# Fitting a minibinder to a helical face of lumazine synthase

A protein surface built from helices poses an awkward chemical problem: greasy side chains that favor burial lie right beside polar and charged ones that need water or a partner. On 6,7-dimethyl-8-ribityllumazine synthase from Bdellovibrionales, the site mixed leucines, valines and aromatic rings with amides and charges of both signs. The binder was a 78-residue miniprotein.

Target sequence, possibly one domain of the protein: MAELIESKTSVLDDVKIAVVTSRFNKPVTEKLEEGALQRLKELGFRDDQVVFTRVPGALEVPFAIQNLLLAGCDGAVALGAVIRGETTHYEYVCESVERALTHLQLDLNKPIASGVLTTENGEQAYARIGGNKGHKGKEAAEVLVEMLNFKRQIQDGLPGK

Starting binder sequence: QLELVDPSTLEKLMQYEKFDGSILEARYREKDGKFYAYYYLDGEQIDAKEFSDPVDMLTYVILYMMKANKESIEAANQ

Backbone model:
Amino acid sequence: MAELIESKTSVLDDVKIAVVTSRFNKPVTEKLEEGALQRLKELGFRDDQVVFTRVPGALEVPFAIQNLLLAGCDGAVALGAVIRGETTHYEYVCESVERALTHLQLDLNKPIASGVLTTENGEQAYARIGGNKGHKGKEAAEVLVEMLNFKRQIQDGLPGK
Amino acid sequence: QLELVDPSTLEKLMQYEKFDGSILEARYREKDGKFYAYYYLDGEQIDAKEFSDPVDMLTYVILYMMKANKESIEAANQ
């Protein structure tokens, strides 16, 4: 039978995590950041394992993450909010940021979890930061921790080998 | 090959202070369904590129800026 590699949300005592938050749409992005940081603490990560910073807008998120990963962070959470009715071009920005984050993960071989909201209005955004549609910031933090654990498990060797 | 373009005539996309302190700026224009990105280092044009798709242009601009910063960091560490 093939062996399952099952990712977990276990704490890793020797990793540093970056949390980078866009200031654009600050009331929403503050809640995203709060949820991500709270979730990391609930999962057992100490304050000295987490570096967080805020940048002007979504276009600055990949650059900040690059600098933090090159400085020694083992993974990152990207947080932002794009609300359609506030700009005519923000769909292009979100997709371009996500593509840049993907390239960065592959370039540095370090996981980056995206918690960037793209919604039609503020009400939809609030539903996803602790309302009836979950919490995107907490979810991104969990995804990052799972991928850090996955990478550690692979570094320790494939099962049955 | 694109000509030199005065940055004051273009819409700004993004600007970073690189690790070495220099300012890298990207600007763009749209003309006839094409998109043109222009790069300036401390105000002087250093590169330019044409794209047919705005997501491709913006993605490339972000990656261009990040590559330039990474190279600046690497140079400082040698």
């Amino acid at each position: 039978m093939a062996e399952l590699i099952e990712s977990k949300t276990s704490v890793l005592d020797d990793v540093k995590i970056a949390v980078v938050t866009s200031r654009f749409n600050k009331p929403v992005t503050e809640k995203l950041e709060e949820g991500a940081l709270q979730r990391l603490k609930e999962l057992g990560f100490r304050d000295d394992q987490v570096v967080f910073t805020r940048v002007p807008g979504a276009l600055e998120v990949p650059f900040a993450i690059q600098n933090l990963l090159l400085a020694g962070c083992d993974g990152a959470v990207a947080l932002g909010a794009v609300i359609r009715g506030e700009t005519t071009h923000y769909e292009y920005v979100c997709e371009s940021v996500e593509r840049a984050l993907t390239h960065l993960q592959l370039d540095l071989n370090k996981p980056i979890a995206s918690g960037v909201l793209t919604t039609e209005n503020g009400e939809q955004a609030y539903a996803r930061i602790g309302g009836n549609k979950g919490h995107k910031g907490k979810e991104a933090a969990e995804v990052l921790v799972e991928m850090l654990n996955f990478k550690r498990q692979i570094q320790d060797g494939l099962p049955g080998k | 090959q694109l000509e030199l373009v005065d940055p004051s005539t273009l819409e700004k996309l993004m600007q970073y202070e690189k690790f070495d302190g220099s300012i890298l700026e990207a600007r763009y224009r749209e003309k006839d369904g094409k998109f043109y990105a222009y790069y300036y280092l401390d105000g002087e044009q250093i590169d330019a590129k044409e794209f047919s798709d705005p997501v491709d242009m913006l993605t490339y601009v972000i990656l261009y800026m990040m590559k330039a910063n990474k190279e600046s960091i690497e140079a400082a560490n040698q």

Every structure and effect here was computed, and none was confirmed by experiment. Each design was built from and compared with the parent sequence, meaning the best one so far. Substitutions always refer to the binder.

## Design 1: M66W

M66, on the binder's helix, nestled against target P62, F63, Q66 and L104, with a backbone hydrogen bond to Q66. Once tryptophan took its place, predicted affinity was far lower. No reliable bound arrangement emerged, perhaps because the rigid double ring could not fit where a flexible chain had.

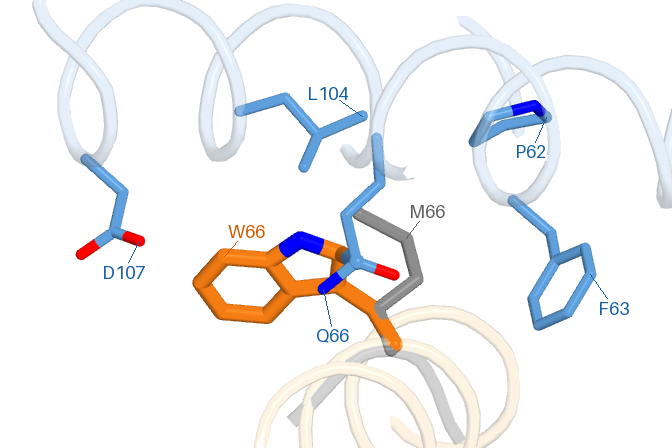
M66W, with the old side chain in gray, the new one in orange, and target P62, F63, Q66, L104 and D107 in blue. Each close-up shows one of several predicted models, with close polar atoms joined by dashes; the text goes by what most predictions agree on, which may be fewer bonds.

## Design 2: M66K and I73K

Lysines replaced both M66 and I73, a helix residue that only grazed target N67 and L70. Predicted binding went down sharply, again without a dependable pose. Burying a charge at position 66 was a plausible cause, though the two effects could not be separated.

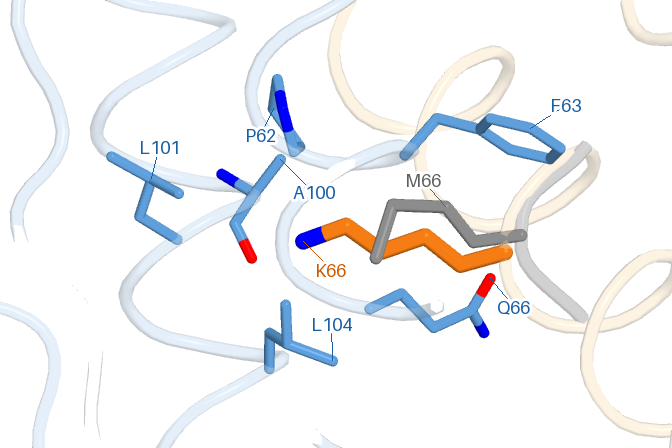
M66K, overlaid on the parent's pose, near target P62, F63, Q66 and L104.

## Design 3: L63M

L63, also on the helix, rested against target A100 and H103. Methionine there had a roughly neutral influence on modelled binding. It kept H103 but lost A100, while binder I62 lost target L59. Those contacts apparently mattered little here, and the parent stayed.

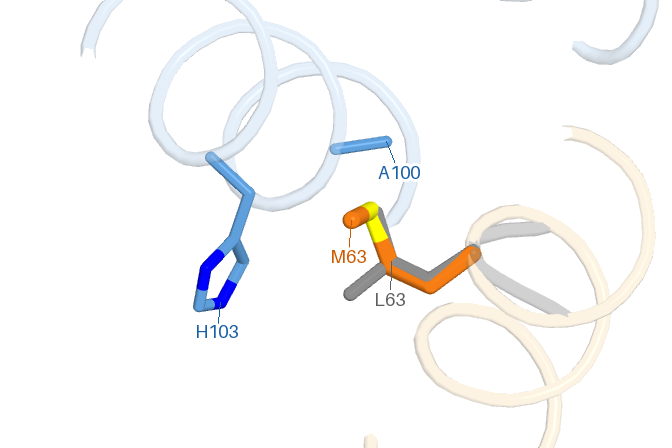
L63M beside target A100 and H103.

## Design 4: Y60D

Y60 sat on the helix with no lasting target contact. Predicted binding strength for the aspartate variant was higher than for the parent sequence. D60 made no steady contact either, although binder Y28 gained a hydrogen bond to target H89. Any benefit was presumably indirect, and Y60D was carried forward.

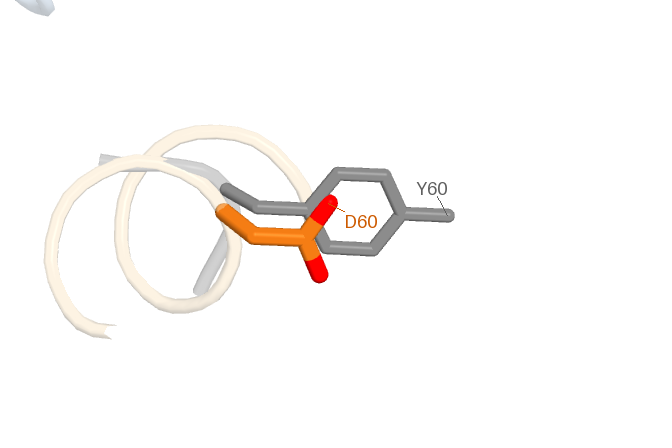
Y60D, with no target residue close enough to draw.

## Design 5: M66L

Leucine replaced M66 among target P62, F63, Q66 and L104. The computed outcome was an improvement. L66 kept all of methionine's contacts, while binder Y28 lost its new hydrogen bond. The contacts did not explain the gain, but leucine may have filled the same space with less flexibility to give up. M66L joined the parent sequence.

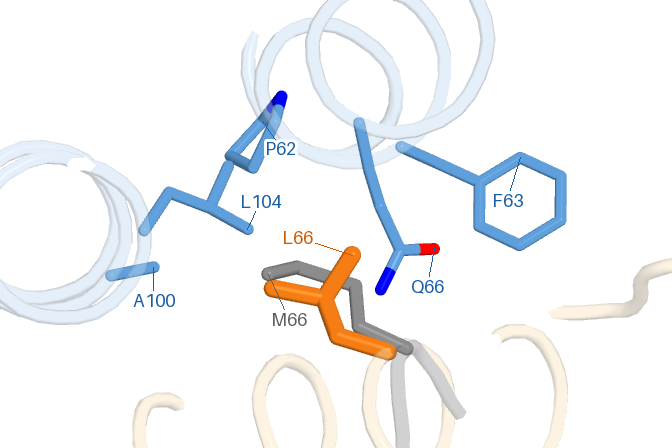
M66L among target P62, F63, Q66, A100 and L104.

## Design 6: L63I

L63, the neighbor of target A100 and H103, became isoleucine. With that substitution in place, expected affinity was about unchanged. Like methionine, isoleucine held only H103, while binder M14 picked up target L59. The position seemed tolerant of similarly sized hydrophobic residues, and leucine stayed.

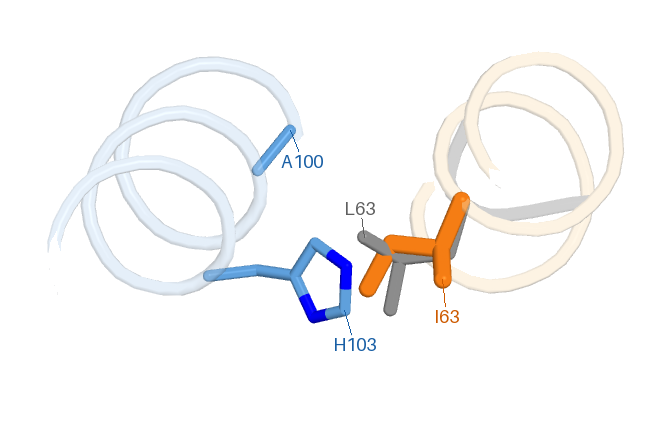
L63I beside target A100 and H103.

## Design 7: D56N and L66Y

On the helix, D56 formed a salt bridge with target R99, and L66 sat against target P62, F63, Q66 and L104. With asparagine and tyrosine in their places, predicted binding fell steeply. The model found no trustworthy pose. The pair removed a charge and added a bulky ring, and this design alone could not apportion the damage.

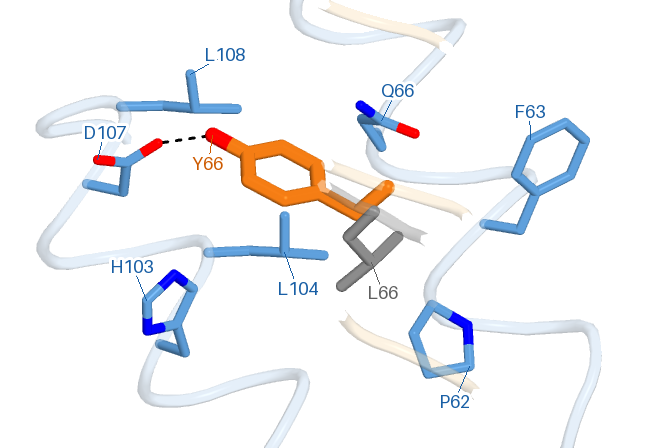
L66Y with target P62, F63, Q66, H103, L104 and D107.

## Design 8: L58I and S72E

L58 lay against target Y92, V93 and S96, while S72, farther along the helix, had no consistent partner. Isoleucine and glutamate at these positions favored binding in the prediction. I58 kept the same neighbors, and E72 found none. Binder M14 gained target L59 and binder V55 settled against target S96, suggesting a snugger fit. Neither substitution could claim the credit alone, and both were carried forward.

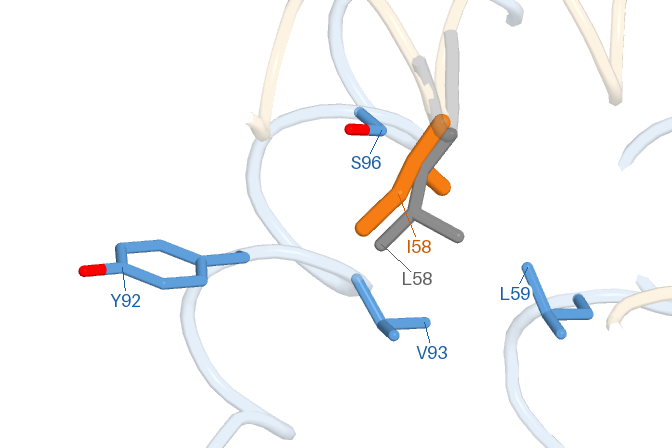
L58I with target L59, Y92, V93 and S96.

## Design 9: I62M

I62, in the middle of the helix's binding face, touched target L59, P62, S96, V97 and A100. Modelled binding for the methionine variant was far weaker than for the parent. M62 reached the same residues and binder K70 gained target L70, but binder V55, I58 and L63 lost their packing against target S96, V93 and A100, respectively. The longer chain may have disturbed how the helix sat.

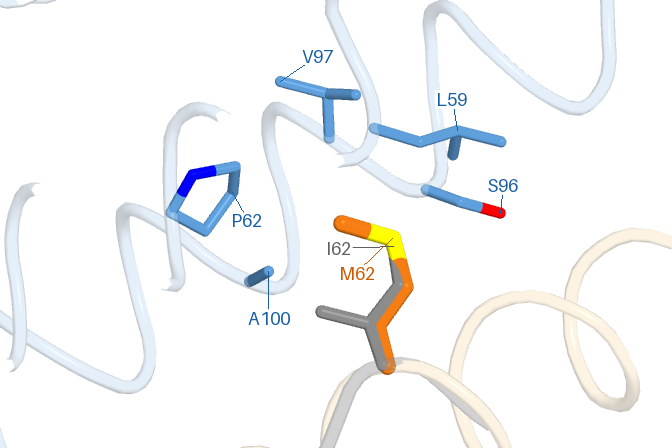
I62M among target L59, P62, S96, V97 and A100.

## Design 10: M14V and Y16V

Two residues on a binder strand became valine: M14, which touched target L59, and Y16, which touched target F63. The predicted result was a large decline. Both valines kept those partners, and V14 added target E60, but binder N69 lost its packing on target F63 and its hydrogen bond to target N67. The shorter side chains, singly or together, may have supported this edge less well.

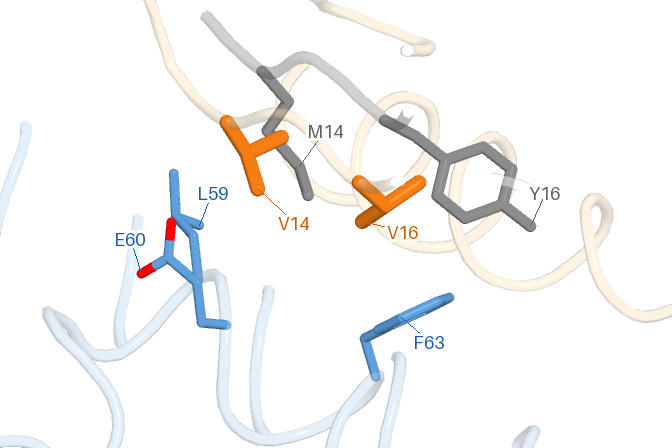
M14V and Y16V facing target L59, E60 and F63.

## Design 11: L66D and N69Y

Aspartate replaced L66 in its largely hydrophobic niche. Tyrosine replaced N69, a helix residue that leaned on target F63 and hydrogen-bonded to target Q66 and N67. Once both were present, predicted affinity was much lower, and the binder could not be placed with confidence. A buried carboxylate, the loss of the amide's hydrogen bonds, or both could have been responsible.

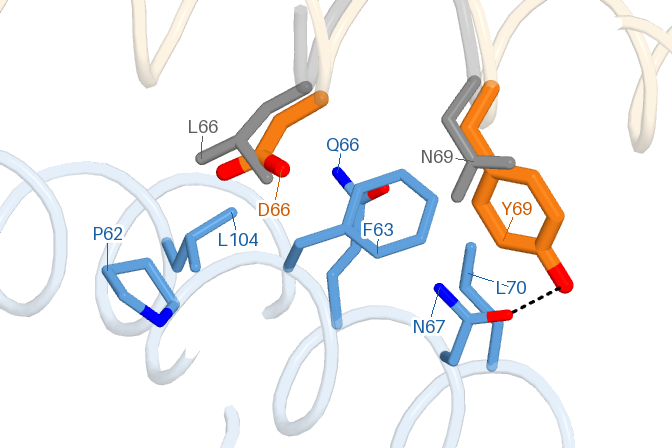
L66D and N69Y with target P62, F63, Q66, N67, L70 and L104.

## Design 12: L13Q and D56R

L13, on the strand, only brushed target L59, while D56 paired with target R99. With glutamine and arginine there, computed binding went down. Q13 remained marginal, but R56 put a positive charge beside R99, and binder M14 and V55 lost their packing on target L59 and S96. Repulsion was the likelier explanation, although D56R was not tested alone.

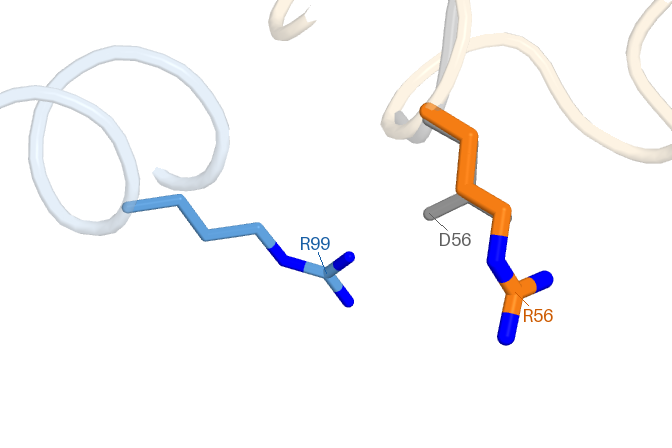
D56R next to target R99.

## Design 13: L66F

Phenylalanine replaced L66 against target P62, F63, Q66 and L104. The substitution strongly disfavored binding in the model. F66 kept those contacts and also reached target A100 and H103, but binder M14 and I62 lost target L59 and P62, respectively. The ring probably won its extra contacts by displacing its neighbors.

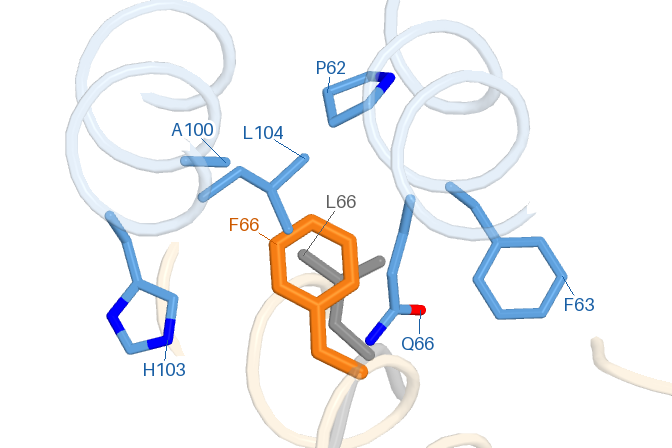
L66F among target P62, F63, Q66, A100, H103 and L104.

## Design 14: L66Y

Tyrosine went into the same niche, this time as the only substitution. Predicted binding strength was far below the parent's, and no credible pose appeared. L66Y was therefore enough to account for design 7, leaving the effect of D56N unknown. Like the other aromatics, tyrosine was probably too bulky here.

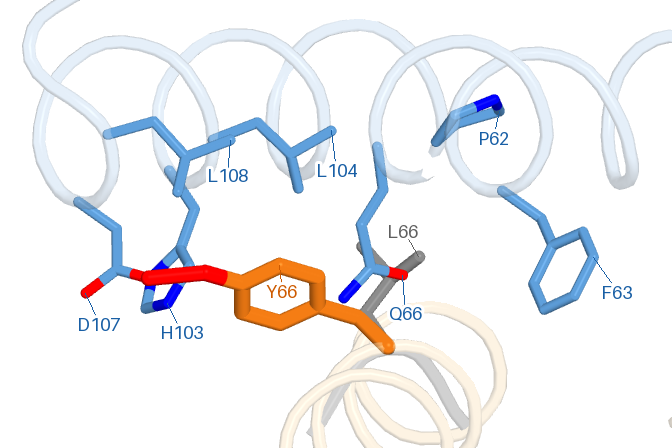
L66Y with target P62, F63, Q66, H103, L104 and D107.

## Design 15: L66Q and K70S

Glutamine replaced L66, and serine replaced K70, which formed a salt bridge with target D107 one helical turn away. The computed outcome was a steep decline, with no well-defined complex. Glutamine resembles methionine in size, so its polarity was a suspect, but so was the missing salt bridge.

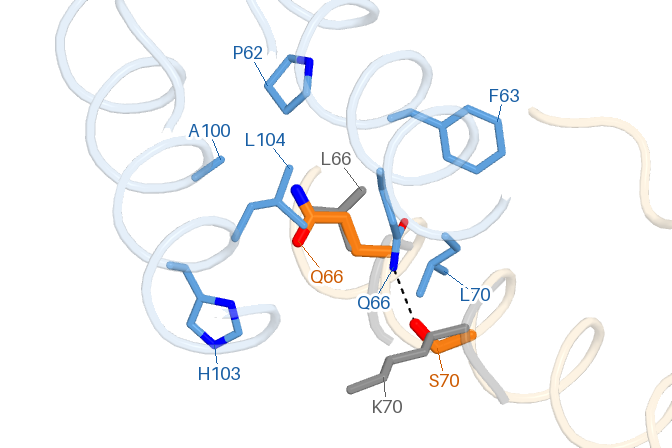
L66Q and K70S with target P62, F63, Q66, L70, H103 and L104.

## Design 16: V55D and M57F

V55, near the start of the helix, packed against target Y92, E95, S96 and R99, while M57 had no stable partner. Once they became aspartate and phenylalanine, expected affinity was far lower. D55 kept a backbone hydrogen bond to target S96, and binder T59 gained one, but D55 packed only against target E95, a like charge. F57 made no steady contact. Lost packing and repulsion seemed the likeliest causes, though M57F could have contributed.

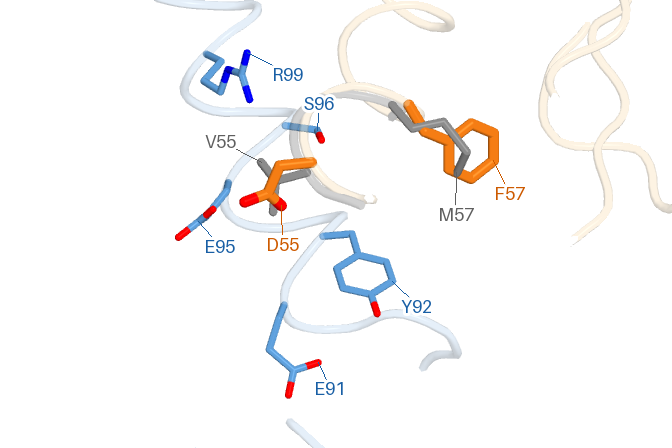
V55D and M57F with target E91, Y92, E95, S96 and R99.

## Design 17: L66F and K70E

Phenylalanine again replaced L66, while glutamate replaced K70, the partner of target D107. Predicted binding dropped heavily. F66 again extended to target A100 and H103, binder M14 lost target L59, and E70 put a negative charge near D107. Since L66F alone had been very costly, the price of the charge reversal remained uncertain.

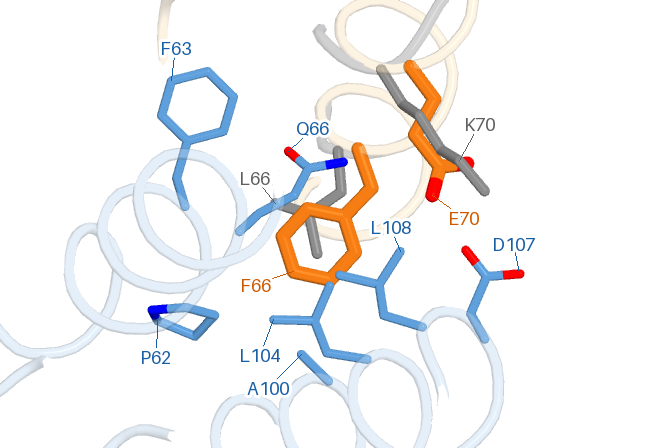
L66F and K70E with target P62, F63, Q66, L104 and D107.

## What this target wants from a binder

The best sequence was design 8, carrying L58I, Y60D, M66L and S72E. It was predicted to bind far better than the start, with a confidently modelled interface.

Final binder sequence: QLELVDPSTLEKLMQYEKFDGSILEARYREKDGKFYAYYYLDGEQIDAKEFSDPVDMITDVILYMLKANKEEIEAANQ

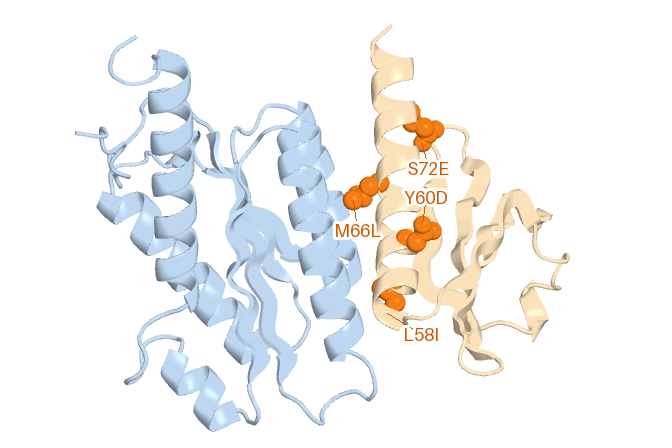
The final complex, with the target in pale blue, the binder in pale orange, and side chains that differ from the start as orange spheres.

The predictions favored a binder helix with a stripe of modest aliphatic side chains: V55 and I58 against target Y92 and S96, I62 between target P62 and V97, and L66 against target P62, F63 and L104. Shape mattered, since isoleucine beat methionine at 62, while leucine beat methionine at 66. Position 63 accepted all three about equally.

Around that stripe, the favored design paired D56 with target R99, K70 with target D107, T59 with target S96, and N69 with target Q66 and N67. On the strand, M14 and Y16 covered target L59 and F63. Acidic residues at 60 and 72 were accommodated outside the contact surface.

The clearest thing to avoid was an aromatic ring at 66, even one that touched more of the target. With less certainty, because the substitutions came in pairs, the predictions also disfavored polar or charged residues at 66, valines at both 14 and 16, and like charges facing target E95, R99 or D107.